# Side-chain recognition between a minibinder and a DUF4142 protein

The target is a DUF4142 domain-containing protein from *Dysgonomonas*.

Target sequence: MNKFILFCISFTIIFASCKSGNDKDFSNISVLVDEAEVIINKYDNNVQSALDSKKYDYIKVVSQAAMDSSNVKINDLKNLILSPPTEELRISAIAYIKSLQKIINAQELYTTISDTTSTDTAKDLDANFRETVEHAKKMREAYATKLNTLTN

Starting binder: SEVSKKLLKRYKELISRGLDLVDDDPDLIGMLEALVEGMQELMKNPDDISEESVKEMEEFLDEAEEEIEEEEEKQ

Structure prediction before any mutation:
Amino acid sequence: MNKFILFCISFTIIFASCKSGNDKDFSNISVLVDEAEVIINKYDNNVQSALDSKKYDYIKVVSQAAMDSSNVKINDLKNLILSPPTEELRISAIAYIKSLQKIINAQELYTTISDTTSTDTAKDLDANFRETVEHAKKMREAYATKLNTLTN
Amino acid sequence: SEVSKKLLKRYKELISRGLDLVDDDPDLIGMLEALVEGMQELMKNPDDISEESVKEMEEFLDEAEEEIEEEEEKQ
């Protein structure tokens, strides 16, 4: 029996990017992005624990919790009062968190795999999951680049 | 000026509507970034805006609103 792929996204570098002391908007955005990354890393650990314990039905529970928590971060980003220069960073931050949510959805689809699932279907689910992870890495790079450009 | 205030209000309203729609779709991201950049340009010299610039901004805002309305119907 093949293990389902568990991907740990390690976004461990956190900067207070406010050099001018007046860039609270950038800090408020980056804190919310960091919290969303904590949510996805916790989700990854919870999925791994569920797989190790063969509690496959629990993956749906932890997926819903991670979706709900990350939606709170998206809503917090939407409600920030921001100066115009930081609006592009907010857009990038929300887009990035949405890409993390696609990982959660792809991982939850693994709960549909059973002994009757075809090898081709399982391969498609695995390929889709890997694609969502690679896309999220690209979105993180776009967010990080935007943050660096706007703060330097 | 009254024209600049009206344009600025329209930019802000479309940006707010667009933020409710934003996904990782590069076309939506690009349109929202263009709205933000247009708003920033307007704010640099709000009292020195030419009639030609007003017309260009209004045409852009009309196009952006159309795209936002289409996306809102899909959601």

All structures here are computed, and every statement about binding is a prediction from a modelled interface, not a measurement.

## The binder's second helix

The first variant puts aspartate in place of binder Glu33 and arginine in place of Glu37. Both glutamates lie near the target's like-charged Glu88, and Glu33 forms a salt bridge with target Lys146. Predicted affinity is essentially unchanged. Asp33 keeps the bridge and Arg37 adds one to Glu88, perhaps too exposed to water to matter. The starting binder remains the template, the best design so far, on which each variant is built.

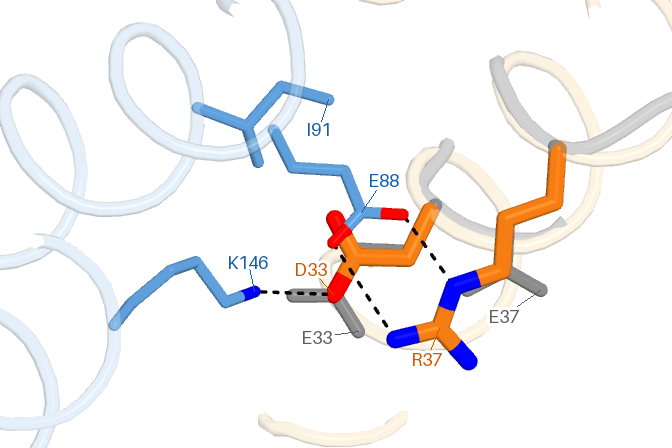
Aspartate at 33 and arginine at 37 beside target Glu88, Ile91 and Lys146, with old side chains gray, new ones orange and target residues blue. Dashes in these pictures mark polar contacts in a single prediction; the text follows the consensus of the predictions, so the two can differ.

Asparagine goes in place of Gln40, which rests on target Pro84 and hydrogen-bonds to its backbone. The prediction is about level, and the template stands. The shorter amide loses the bond and only grazes Pro84, suggesting that this contact contributes little.

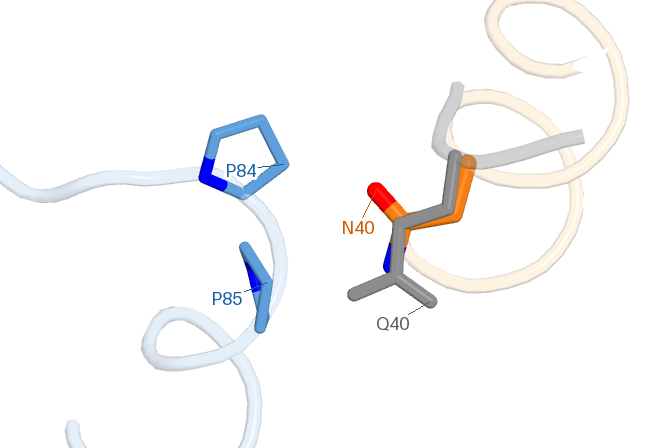
Asparagine in place of Gln40, with target Pro84 and Pro85.

Next comes isoleucine in place of Leu32, which lies against target Ile91. Predicted affinity decreases sharply. Ile32 still meets Ile91, but the binder shifts: its Ile29 leaves target Ala95 and its Val22 reaches target Lys98. Branching close to the backbone may fit poorly here.

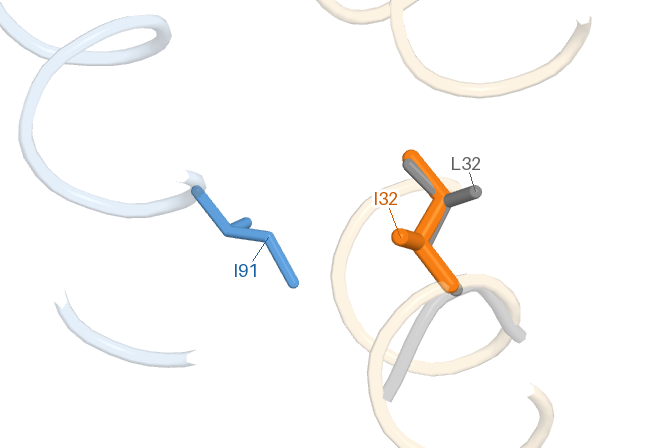
Isoleucine in place of Leu32 near target Ile91, with the old binder overlaid on the new pose.

## The loop and its flanking helices

In the binder's loop, leucine goes in place of Asp24, which pairs with target Lys102, hydrogen-bonds to His135 and touches Met139. The swap is expected to enhance affinity, and it joins the template. Leu24 lies against target Ala95 and Lys98, while the backbones of binder Leu19 and Leu21 gain hydrogen bonds to Lys98. Leu19 also moves from target Arg90 to Ile94. Nonpolar packing and the new bonds probably outweigh the lost polar contacts.

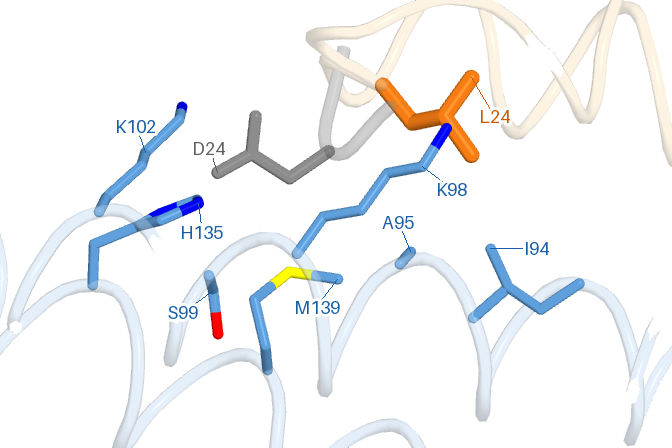
Leucine in place of Asp24, among target Ile94, Ala95, Lys98, Ser99, Lys102, His135 and Met139.

One variant combines phenylalanine in place of Leu24 with leucine in place of Ile29. Both old residues touch target Ala95, and Leu24 also meets Lys98. The pair comes out far behind in the prediction. Those contacts persist, but binder Leu19 loses its bond to Lys98. Either the bulky ring or the altered branching could be responsible.

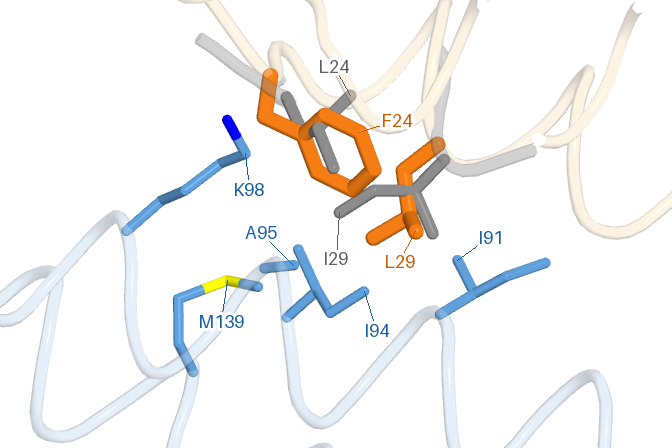
Phenylalanine at 24 and leucine at 29, with target Ile91, Ile94, Ala95, Lys98 and Met139.

Aspartate in place of Glu33, the neighbour of target Glu88 and Lys146, is now tried alone. Predicted affinity holds steady, so the template keeps glutamate. The salt bridge to Lys146 survives, and either length of acid seems adequate.

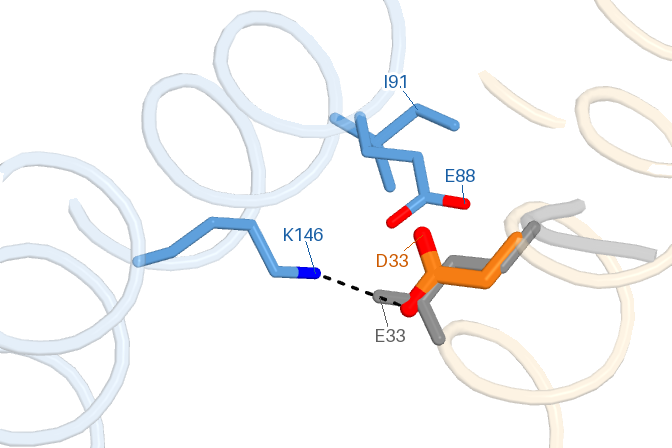
Aspartate in place of Glu33, with target Glu88, Ile91 and Lys146.

On the first helix, valine goes in place of Leu19, which contacts target Ile91 and Ile94 and bonds through its backbone to Lys98. This is expected to reduce affinity greatly. Val19 touches target Lys78 and Ile94 but loses both Ile91 and the hydrogen bond. It is probably too short to span the two isoleucines.

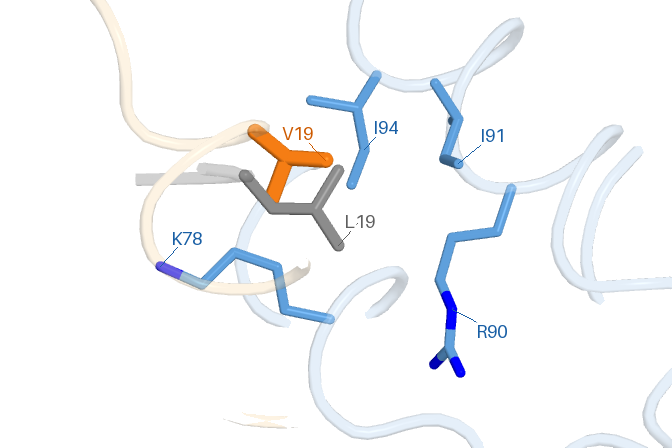
Valine in place of Leu19, with target Lys78, Arg90, Ile91 and Ile94.

Early in the second helix, glutamate goes in place of Pro26, which has no stable contact with the target. Predicted affinity increases, and Glu26 is carried forward. It finds no steady partner either, so the contacts do not explain the gain.

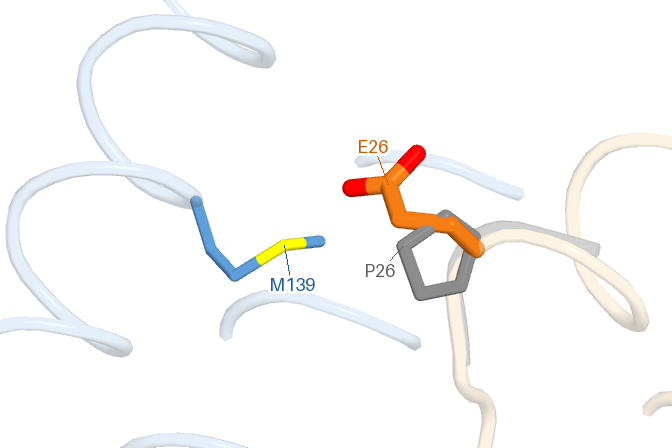
Glutamate in place of Pro26, with target Met139.

The next variant has methionine in place of Leu32, against target Ile91, and aspartate in place of Glu33, beside target Glu88 and Lys146. It comes out ahead in the prediction, and both swaps enter the template. Each position keeps its partners, and binder Ile29 now reaches Ile91 too. Since aspartate alone made little difference earlier, flexible methionine may be letting the helix settle closer, though it is not tested separately.

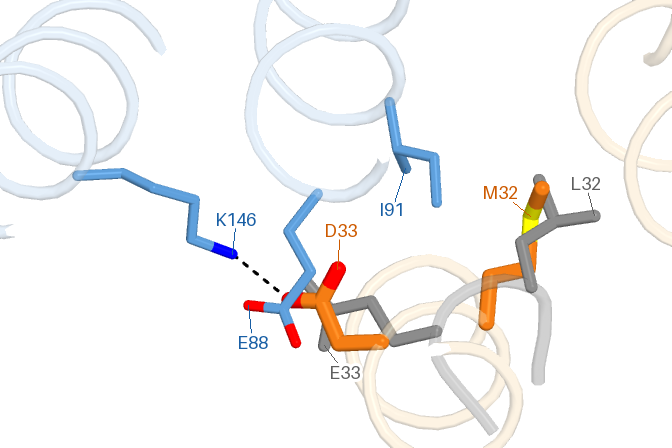
Methionine at 32 and aspartate at 33, with target Glu88, Ile91 and Lys146.

## Around the target's Ile91 and Ile94

Aspartate goes in place of binder Leu19, which covers target Ile91 and Ile94. Predicted affinity decreases steeply, and the binder cannot be reliably placed on the target. A likely cause is the cost of stripping water from a charge that faces nonpolar side chains.

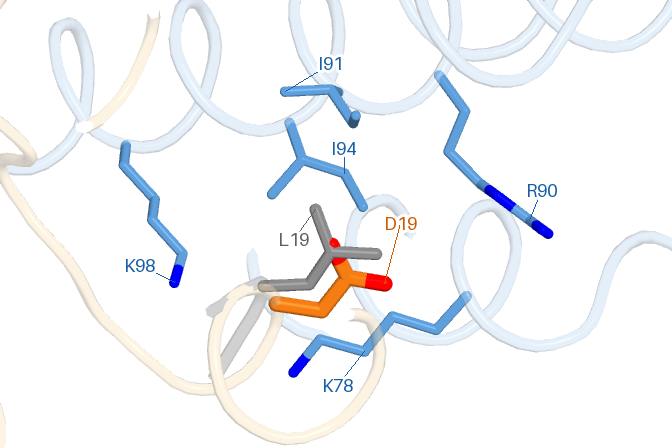
Aspartate in place of Leu19, overlaid on the earlier pose, with target Lys78, Arg90, Ile91, Ile94 and Lys98.

Leucine goes in place of Met43, which has no lasting target contact in this template. The two designs are about even in the prediction, and methionine stays. Leu43 also lacks a partner, consistent with a position outside the interface.

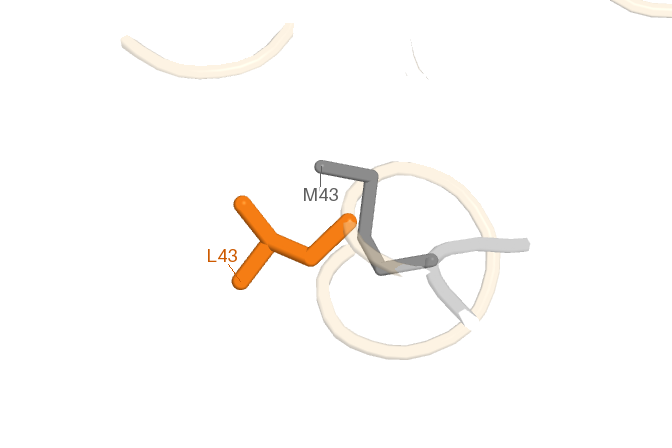
Leucine in place of Met43, with no target residue near enough to draw.

Another variant carries isoleucine in place of Val36, which sits against target Glu87 and Glu88. It comes out behind in the prediction. Ile36 retains only the Glu87 contact, so the extra carbon may spoil a close fit.

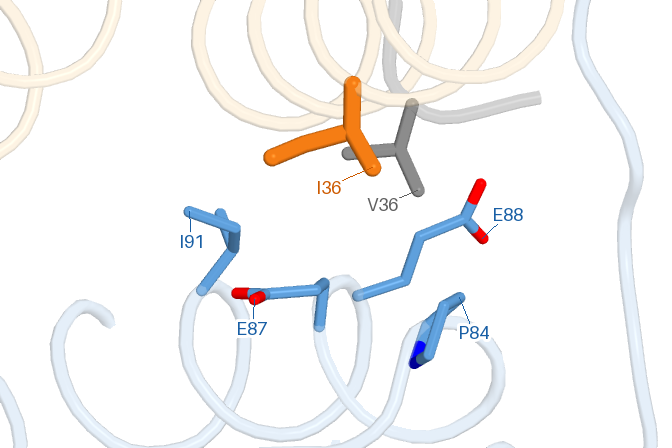
Isoleucine in place of Val36, with target Pro84, Glu87, Glu88 and Ile91.

Phenylalanine is tried in place of Leu19, again over target Ile91 and Ile94. Expected affinity scarcely moves, and the template retains leucine. Phe19 preserves both contacts and the backbone bond to target Lys98, and also reaches Lys78 and Arg90. Covering the isoleucines appears to matter more than adding surface beyond them.

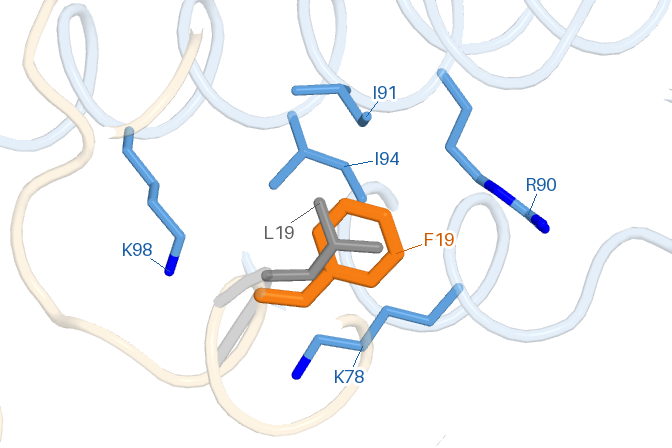
Phenylalanine in place of Leu19, with target Lys78, Arg90, Ile91, Ile94 and Lys98.

## Along the loop and second helix

Asparagine goes in place of Leu24, which now rests on target Ala95. The predicted decrease in affinity is large. Asn24 turns to target Lys102 and His135, much as the original aspartate did, and binder Leu19 and Leu21 lose their bonds to target Lys98. This supports the idea that leucine holds the loop where those bonds can form.

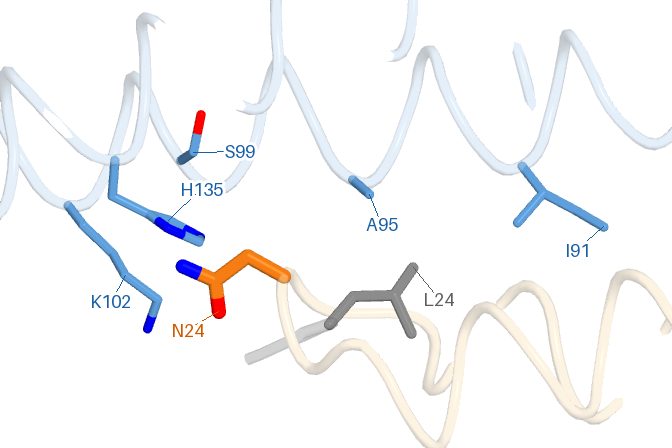
Asparagine in place of Leu24, with target Ile91, Ala95, Ser99, Lys102 and His135.

Phenylalanine in place of Met32, on target Ile91, is paired with glutamate in place of Val36, on target Glu87 and Glu88. Together they are expected to reduce affinity markedly. Phe32 still touches Ile91, while Glu36 hydrogen-bonds to the backbone of Glu88 but approaches its negative charge. Repulsion, crowding by the ring, or both may account for the loss.

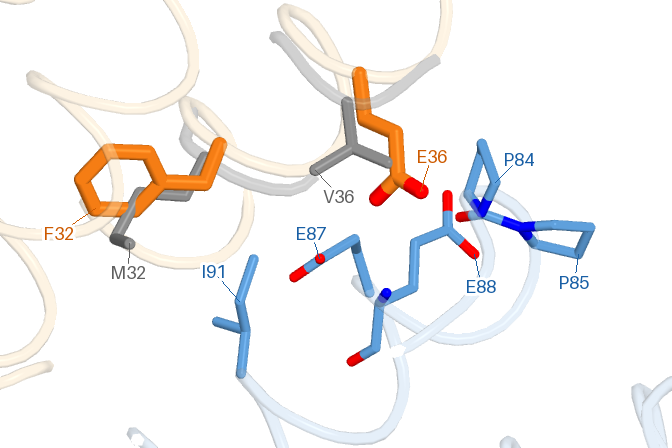
Phenylalanine at 32 and glutamate at 36, with target Pro84, Pro85, Glu87, Glu88 and Ile91.

Leucine goes in place of Glu26, which has no steady partner, and histidine in place of Asp33, which touches target Glu88 and pairs with Lys146. Predicted affinity decreases. Leu26 reaches target Met139, and His33 touches target Ile91 and hydrogen-bonds to Ser92 and the Glu88 backbone. However, the salt bridge disappears and binder Ile29 leaves Ile91. These losses, or the removal of Glu26, may outweigh the new contacts.

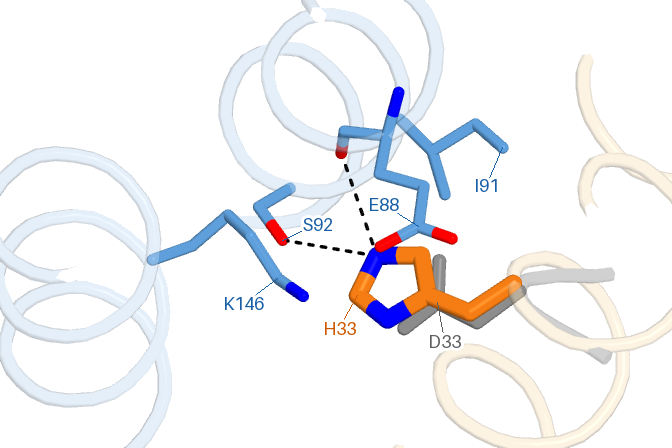
Histidine in place of Asp33, with target Glu88, Ile91, Ser92 and Lys146.

Glutamate goes in place of Ile29, which nestles against target Ile91 and Ala95. The variant falls far behind in the prediction, with no dependable bound arrangement. As at position 19, this nonpolar patch probably offers a carboxylate nothing to replace its water.

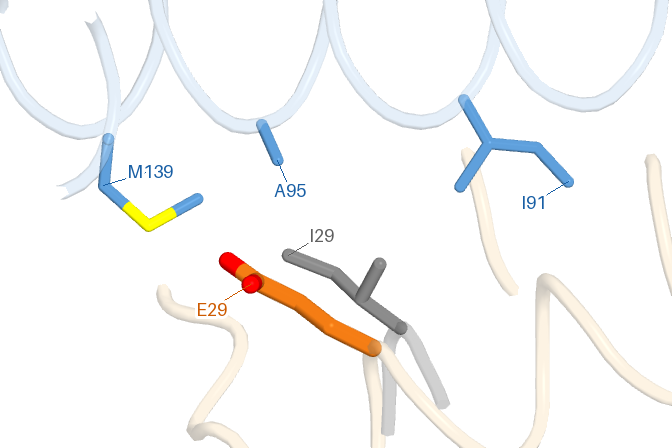
Glutamate in place of Ile29, overlaid on the earlier pose, with target Ile91, Ala95 and Met139.

Valine goes in place of Leu21, whose backbone hydrogen-bonds to target Lys98. Modelled affinity is much the same, and leucine stays. Val21 makes the same bond, which plausibly depends little on the side chain.

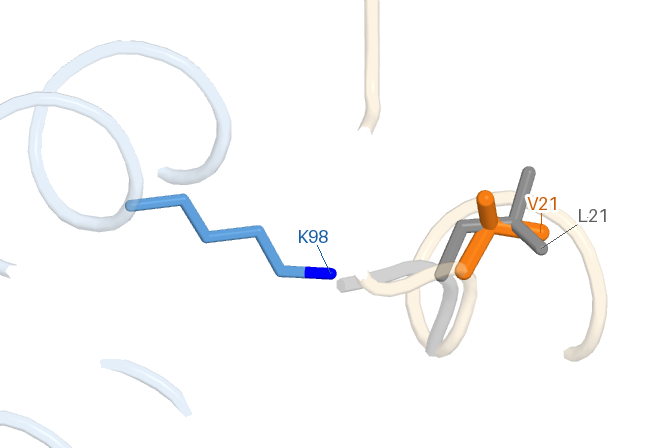
Valine in place of Leu21, with target Lys98.

## The whole interface

The best design carries Leu24, Glu26, Met32 and Asp33. It comes out far ahead of the starting binder in the prediction, with a confidently modelled interface.

Final binder: SEVSKKLLKRYKELISRGLDLVDLDEDLIGMMDALVEGMQELMKNPDDISEESVKEMEEFLDEAEEEIEEEEEKQ

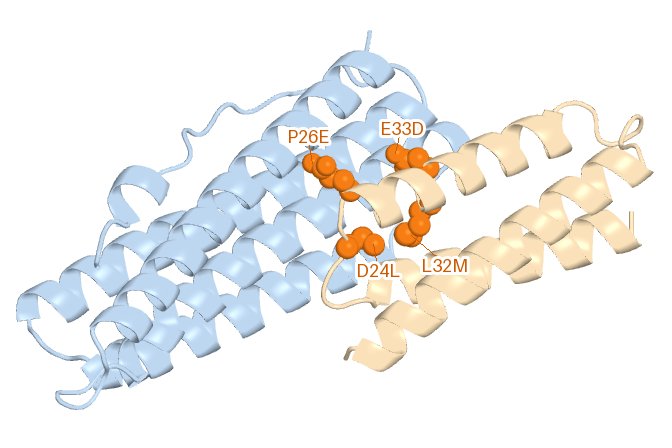
The final complex, with the target pale blue, the binder pale orange and side chains that differ from the start as orange spheres.

The predictions favor nonpolar cover for the target's Ile91, Ile94 and Ala95, supplied by leucine or phenylalanine at binder position 19, leucine at 24, isoleucine at 29 and methionine at 32. They also favor backbone hydrogen bonds from positions 19 and 21 to target Lys98. Around this core, the preferred residues are an acid at 33 facing target Lys146, a compact valine at 36 and, for reasons unclear, glutamate at 26. Positions 21, 37, 40 and 43 tolerate the swaps tried.

The predictions argue against acids at 19 or 29, small polar residues at 24, valine at 19, and isoleucine at 32 or 36. Shape appears to count as much as nonpolar character on this surface, and added contacts alone do not ensure higher predicted affinity.